A methionine on one of the target's helices sits amid the patch where this nanobody (VHH) is modelled to bind, with hydrophobic residues nearby and acidic ones around them. The target is a carrier domain-containing protein from Candidatus Anaerobiospirillum pullistercoris, possibly just one domain of it.

Target sequence: MVTANDALALLQQIGRSDITITDQSLMSEGKLNSIDIMDLVGAIESKYNCIIDAELIDVECFESCDAIAKFIDKVLA

Starting nanobody: EVQLVESGGGLVQAGGSLRLSCVASGIGYKMLFMAWYRQPPGNERDWVATILIFDTEYADSVKGRFTVSRDNAKNTLYLQMNSLEPEDTATYYCWDHIRNIWGQGTLVTVSS

Backbone model:
Amino acid sequence: MVTANDALALLQQIGRSDITITDQSLMSEGKLNSIDIMDLVGAIESKYNCIIDAELIDVECFESCDAIAKFIDKVLA
Amino acid sequence: EVQLVESGGGLVQAGGSLRLSCVASGIGYKMLFMAWYRQPPGNERDWVATILIFDTEYADSVKGRFTVSRDNAKNTLYLQMNSLEPEDTATYYCWDHIRNIWGQGTLVTVSS
């Protein structure tokens, strides 16, 4: 089971150490842009050796570390 | 193994239109972040367009004339090219950005 801390580590990996585990509305407030999402998805695929389907992605997936962790759990299910 | 195969290239007169396709094959493969590049004869490969999750980007030289799109159900990337000019003559390649997979290319020749 993927945790919010695992998601935070991935964000740090792509150079977003400015994001905290309690931050919300990352997409809604523009803190993450399309390039960040591309980098994050690449990091997820690399760490978990998976292929992410665009059909699983919506706006809610990247709003917080908890949301990202839940998204990864859904990808890996 | 994953393969990207472009098609739809050919000879067309200036002012004409073509629609290129890039079909992906491979067990479990799904297109996500895709791009089109082109290589004019005797020149380096140039960026044309990119499709991201929530937006698309175009090179200035093709804005308003070219449209990139993706059909997830068919695992296919498209490039609609309108108002073609002789300088659009090139081999067109599709590219999977985060997985670094290139297609073999399809030749487009625009005659005056």

All structures and binding effects here are computed estimates that only experiments could confirm. Numbering runs sequentially along each chain, not by an antibody scheme. Every substitution is in the nanobody, and each mutant is built on and compared with the current lead, initially the starting design.

## Mutant 1

In the nanobody's binding loops, Phe33 (CDR1) packs against the target's Met38 and Val41, and His97 (CDR3) against Met38. Is Phe33Met/His97Leu a stronger binder?

Result: Yes, it is predicted to be stronger, and it becomes the current lead. Met33 keeps both partners, Leu97 only grazes Met38, and the nanobody's Phe54 gains contact with the target's Phe62. Flexible methionine may fit this hydrophobic helix face more easily than a rigid ring, but either substitution could be responsible.

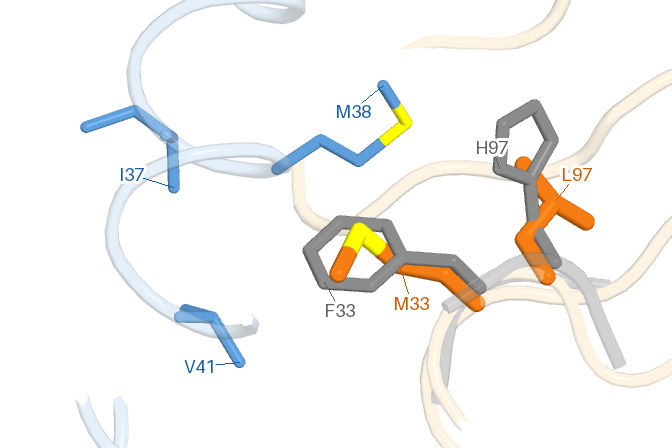
Phe33Met/His97Leu beside Ile37, Met38 and Val41, with old side chains gray, new ones orange and target residues blue. Throughout, dashed lines are the polar contacts of just the one model drawn; the text follows the consensus of the predictions, so the two can differ.

## Mutant 2

In CDR1, Lys30 forms a salt bridge with the target's Asp53, while Leu32 rests on its Ile52, Ala54 and Ile57. Is Lys30Arg/Leu32Lys going to bind the target worse?

Result: Yes, far worse by prediction, with no reliable bound structure. Arginine preserves the charge at 30, so the likelier culprit is Lys32, which would put a charge among nonpolar side chains.

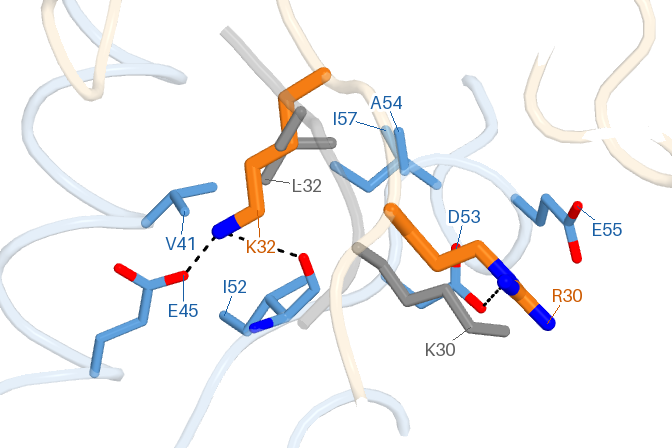
Lys30Arg/Leu32Lys near target residues Ile52, Asp53, Ala54 and Ile57.

## Mutant 3

Leu32 occupies that same nonpolar patch. In CDR3, Arg99 pairs with the target's Glu45, lies against Ile51 and hydrogen-bonds to the Ile52 backbone. What is the verdict on Leu32Val/Arg99Tyr: tighter, looser or the same?

Result: Much looser, as modelled, and the nanobody cannot be placed with confidence. Valine has less reach than leucine and tyrosine cannot form a salt bridge, so both may contribute.

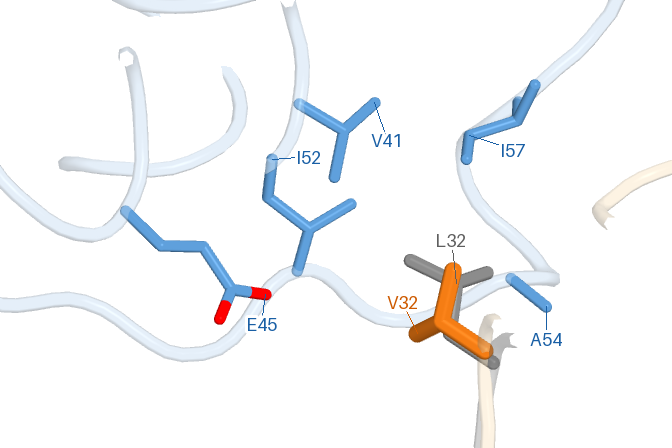
Leu32Val with target residues Ile52, Ala54 and Ile57.

## Mutant 4

Phe54 in CDR2 lies across the target's Met27, Ile57, Asp58, Val59 and Phe62, whereas Leu97 just brushes Met38. What is the binding outcome of Phe54Arg/Leu97Tyr?

Result: A large predicted reduction, leaving no credible complex. Although Asp58 is nearby, the surface under position 54 is mostly hydrophobic and probably suits arginine poorly. The effect of Tyr97 cannot be separated out.

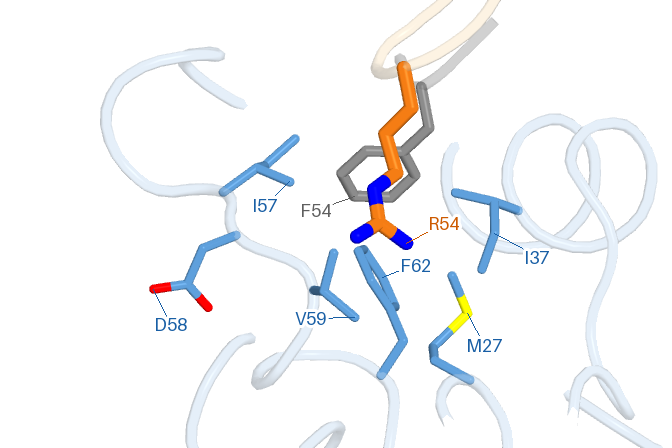
Phe54Arg among target residues Met27, Ile57, Asp58, Val59 and Phe62.

## Mutant 5

Phe54 covers the pocket around the target's Phe62, and Ile98 in CDR3 sits on the target helix at Val41 and Gly42. Would Phe54Leu/Ile98Phe likely compromise the nanobody's hold?

Result: Yes, the hold is expected to suffer badly, and the binding mode becomes uncertain. Both positions stay hydrophobic, which points to shape: leucine may underfill the pocket, and phenylalanine may crowd the helix.

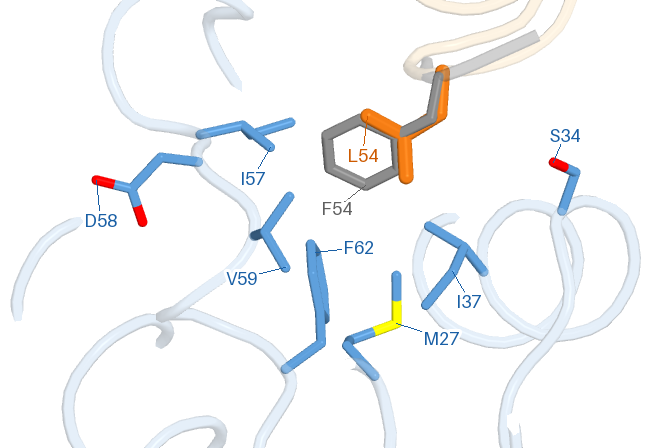
Phe54Leu near target residues Met27, Ile57, Val59 and Phe62.

## Mutant 6

In CDR2, Leu52 lightly touches the target's Ser34 and Met38, and Ile53 packs against its Ile37 and Ile57. Is Leu52Lys/Ile53Val a stronger binder?

Result: No, it is computed to be far weaker, with no dependable docking. Valine removes just one carbon, so a lysine charge beside Met38 seems the more probable cause.

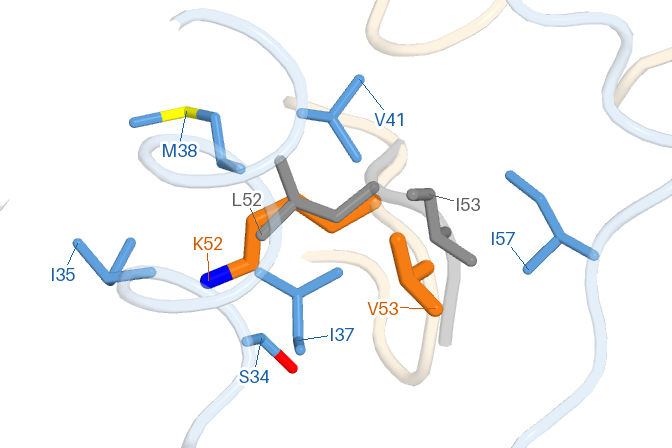
Leu52Lys/Ile53Val beside target residues Ser34, Ile37, Met38 and Ile57.

## Mutant 7

Met33 contacts the target's Met38 and Val41, and Ile53 its Ile37 and Ile57. Is Met33Ile/Ile53Val going to bind the target worse?

Result: No, it is predicted to bind far better, and it becomes the current lead, with Leu97 carried along. Ile33 packs on Met38 alone, Val53 keeps both partners, and the nanobody's Phe54 now also reaches Ile37. Compact, branched side chains may let the loops settle more snugly, though the contacts hardly explain so large a gain and neither substitution can claim it alone. Val53's presence here also strengthens the case against Lys52 in mutant 6.

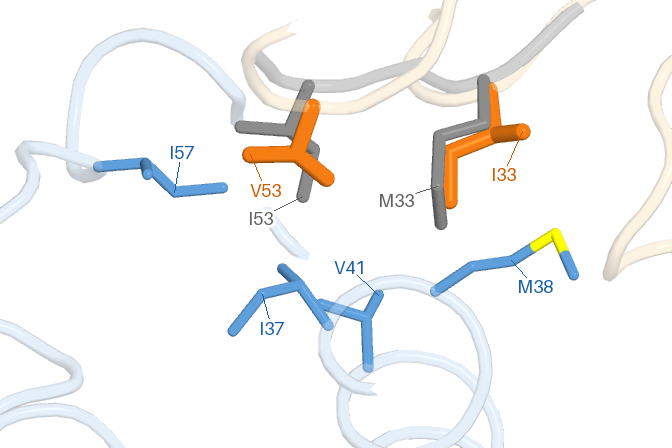
Met33Ile/Ile53Val against target residues Ile37, Met38, Val41 and Ile57.

## Mutant 8

Lys30 and Arg99 form salt bridges with the target's Asp53 and Glu45, respectively, and Arg99 also leans on Ile51. Does Lys30Arg/Arg99Asn make binding tighter, looser or the same?

Result: Far looser in the prediction, which finds no convincing bound arrangement. Short, neutral asparagine cannot replace the charge pairing with Glu45. Arg30 may also fit less well than lysine.

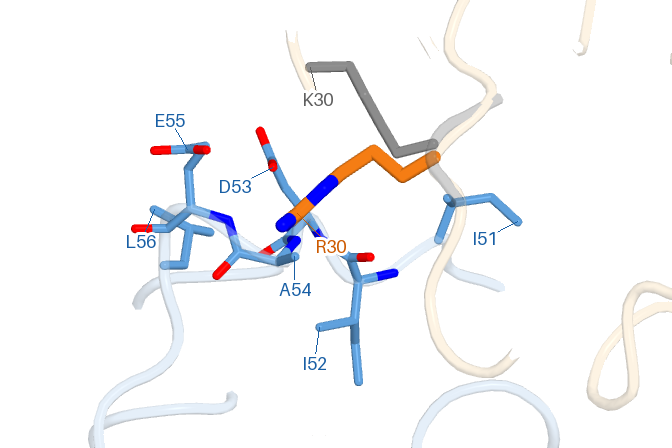
Lys30Arg near target residues Asp53, Ala54 and Glu55.

## Mutant 9

Leu32 packs against the target's Ile52, Ala54 and Ile57, and the nanobody's Leu52 now rests on Met38. What does Leu32Val/Leu52Phe do to binding?

Result: It brings a predicted reduction, though a bound structure is still obtained. Phe52 spreads over the target's Ser34, Ile35 and Met38, and Leu97 packs on Met38, but Val32 only skims Val41 and leucine's former partners. Lys30 loses its salt bridge, and Arg99 its contact with Ile51. Extra packing in one place apparently fails to repay loosening in another.

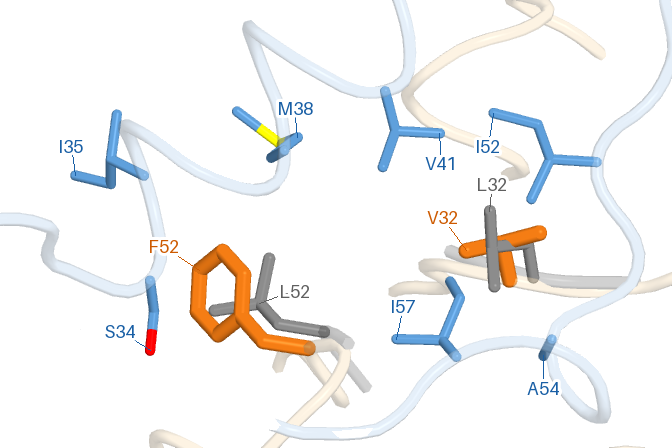
Leu32Val/Leu52Phe with target residues Ser34, Ile35, Met38, Ile52, Ala54 and Ile57.

## Mutant 10

Val53 nestles against the target's Ile37 and Ile57, and Ile98 lies over its Gly42. Is Val53Gly/Ile98Leu likely to weaken the nanobody's grip?

Result: Yes, severely, according to a model that no longer settles on a complex. Glycine removes the side chain and makes the loop more flexible, probably a greater disturbance than swapping isoleucine for its isomer.

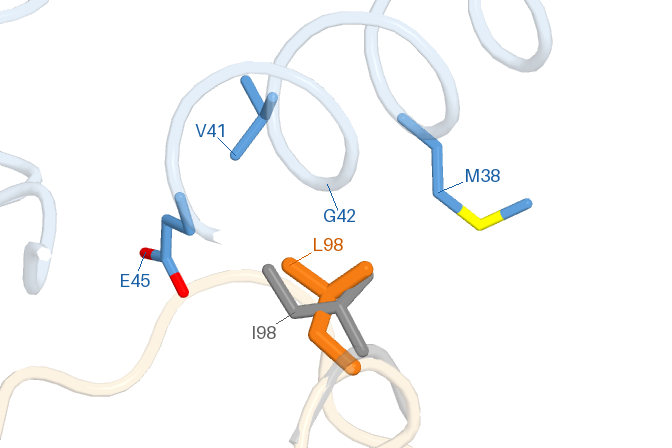
Ile98Leu beside target residues Met38, Val41, Gly42 and Glu45.

## Mutant 11

Ile33 and Leu52 both press on the target's Met38. Does Ile33Glu/Leu52Ser make a stronger binder?

Result: No, a much weaker one is predicted, with no trustworthy placement. Methionine favors nonpolar neighbors, and this mutant offers it a carboxylate and a small hydroxyl group. Glutamate may also be repelled by the acidic target.

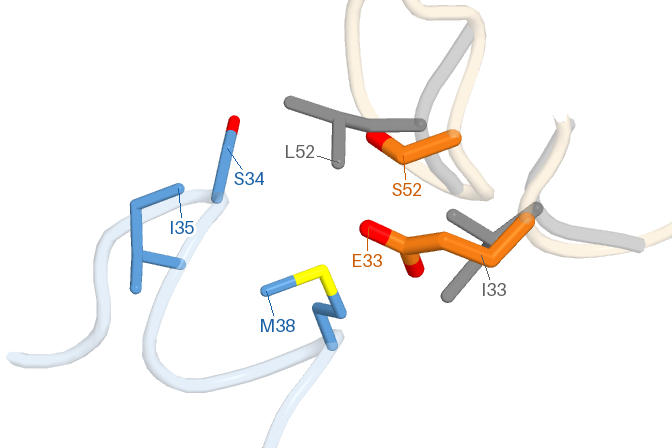
Ile33Glu/Leu52Ser near target residues Ser34, Ile35 and Met38.

## Mutant 12

Phe54 spans the target's Met27, Ile37, Ile57, Asp58, Val59 and Phe62, while Arg99 engages Glu45 and Ile51. Will Phe54Thr/Arg99Lys bind the target worse?

Result: Yes, the computed binding is far worse, and its geometry is unresolved. Threonine is probably too small and polar to cover the pocket. Lysine keeps the positive charge, but this pairing cannot show whether it could stand in for arginine.

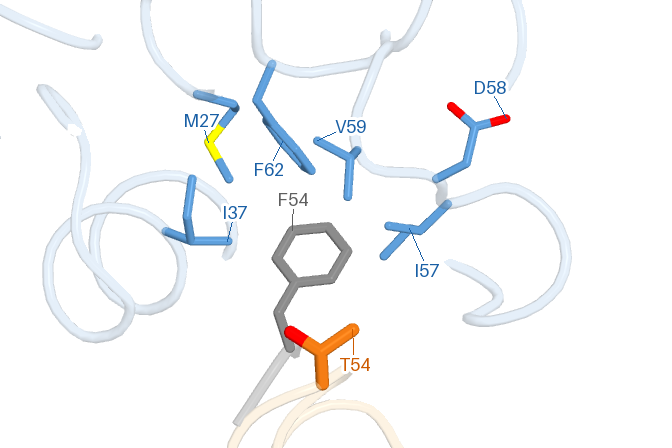
Phe54Thr among target residues Met27, Ile37, Ile57, Val59 and Phe62.

## Mutant 13

Gly28 in CDR1 makes glancing contact with the target's Ile51, and Leu32 sits on its Ile52, Ala54 and Ile57. Tighter, looser or unchanged: what is the verdict on Gly28Leu/Leu32Asn?

Result: Far looser by prediction, without a well-defined complex. Asparagine is close to leucine in size but polar, and likely a poor match for this patch. Replacing glycine may also restrict the loop's backbone.

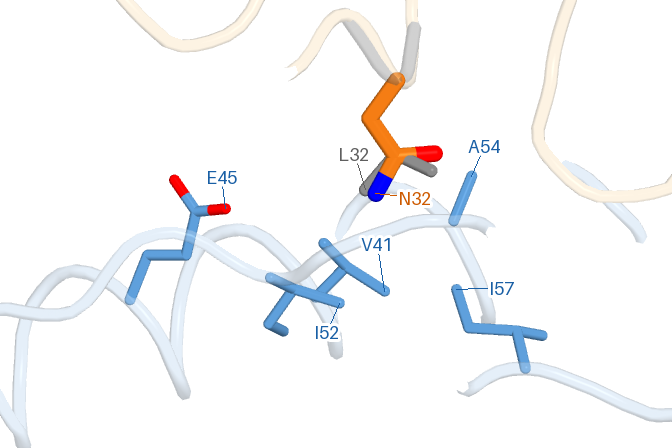
Leu32Asn beside target residues Ile52, Ala54 and Ile57.

## Mutant 14

Phe54 fills the pocket by the target's Phe62, and Arg99 bridges to its Glu45. What is the binding outcome of Phe54Leu/Arg99Leu?

Result: A steep modelled reduction, with no reliable pose. Leucine at 99 might still touch the target's Ile51 but cannot pair with Glu45. Leu54 again accompanies a large loss, as in mutant 5, suggesting that hydrophobicity alone is not enough there.

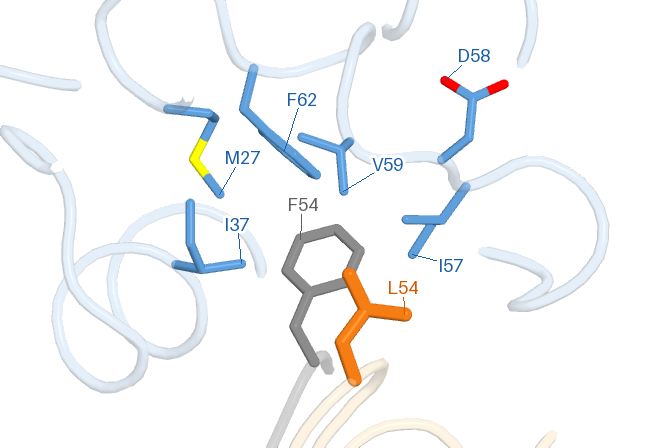
Phe54Leu with target residues Met27, Ile37, Ile57, Val59 and Phe62.

## Mutant 15

Ile33 contacts the target's Met38, and Arg99 its Glu45 and Ile51. Would Ile33Tyr/Arg99Asn compromise the hold on the target?

Result: Yes, a major loss is expected, and no bound orientation is convincing. The missing salt bridge may be enough to explain it. Tyrosine could also crowd the helix, although the starting design accommodates phenylalanine at 33.

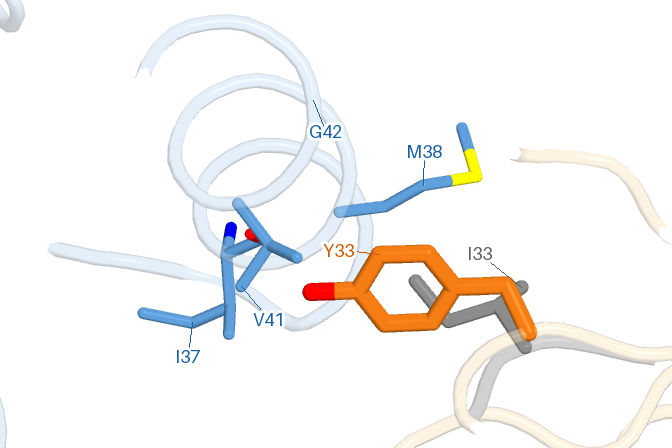
Ile33Tyr against target residues Ile37, Met38, Val41 and Gly42.

## Mutant 16

Gly28 sits at the fringe of the target's Ile51, and Lys30 pairs with its Asp53. Is Gly28Arg/Lys30Arg a stronger binder?

Result: No, it is predicted to be far weaker, with its position on the target in doubt. Added positive charge might seem to suit this acidic region, and the contacts do not explain the loss. CDR1 may need glycine's flexibility, lysine's slimmer tip, or both.

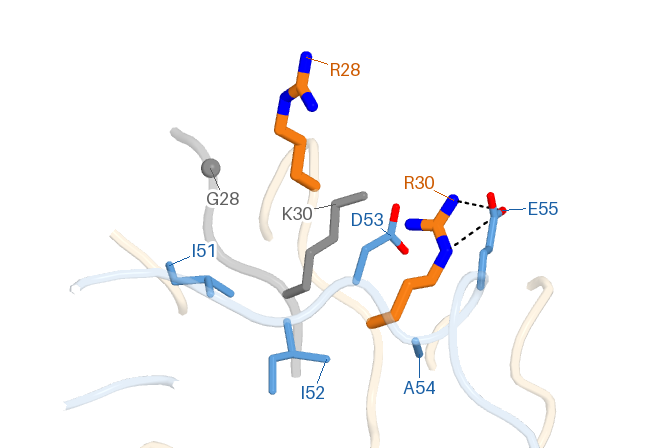
Gly28Arg/Lys30Arg near target residues Ile51, Asp53 and Glu55.

## Mutant 17

Phe54 lies in its hydrophobic pocket, while neighboring Asp55, hydrogen-bonded to the target's Ser34 in the starting design, now only grazes it. Is Phe54Gly/Asp55Phe going to bind worse?

Result: Yes, far worse as computed, with no credible bound structure. Glycine would leave the pocket empty, and a ring one position along probably points the wrong way to refill it.

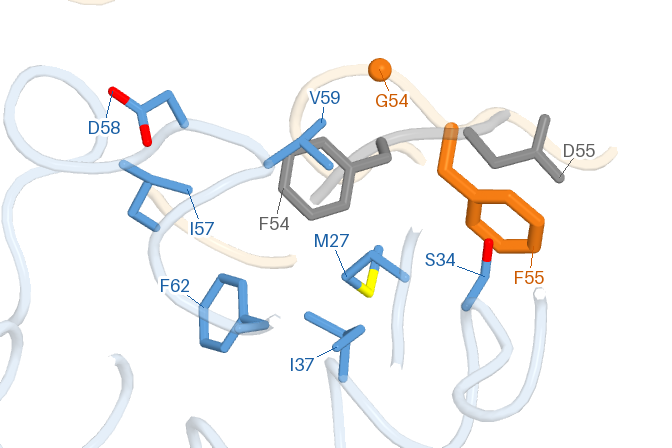
Phe54Gly/Asp55Phe among target residues Met27, Ser34, Ile37, Ile57 and Phe62.

## What the predictions favor

The best design overall is mutant 7, which differs from the start by Phe33Ile/Ile53Val/His97Leu. It is predicted to bind far better than the starting nanobody, with a confidently modelled interface.

Final nanobody: EVQLVESGGGLVQAGGSLRLSCVASGIGYKMLIMAWYRQPPGNERDWVATILVFDTEYADSVKGRFTVSRDNAKNTLYLQMNSLEPEDTATYYCWDLIRNIWGQGTLVTVSS

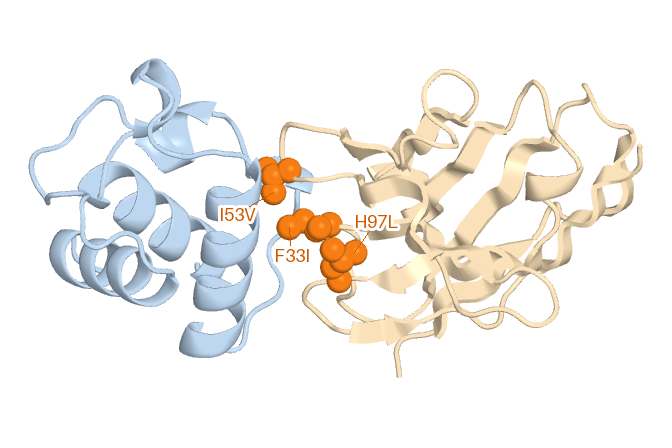
The whole final complex, with the target pale blue, the nanobody pale orange and side chains that differ from the start shown as orange spheres.

The predictions favor a closely fitted hydrophobic core. Phenylalanine at nanobody position 54 covers the pocket lined by the target's Met27, Ile37, Ile57, Val59 and Phe62, and leucine at 32 reaches its Ile52, Ala54 and Ile57. Aliphatic side chains complete the fit: Ile33 and Leu52 on the target's Met38, Val53 against its Ile37 and Ile57, and Ile98 over its Gly42. Leu97 contributes little direct contact.

At the rim, the favored design keeps two positive charges, Lys30 for the target's Asp53 and Arg99 for its Glu45. Every mutant that alters 30, 32, 54 or 99 is predicted to bind worse, even when the charge is conserved, although paired substitutions leave individual blame uncertain. The changes to avoid, on these predictions, are charged or polar side chains in the core, smaller residues at 32 or 54, bulky replacements for Gly28, and loss of either salt bridge.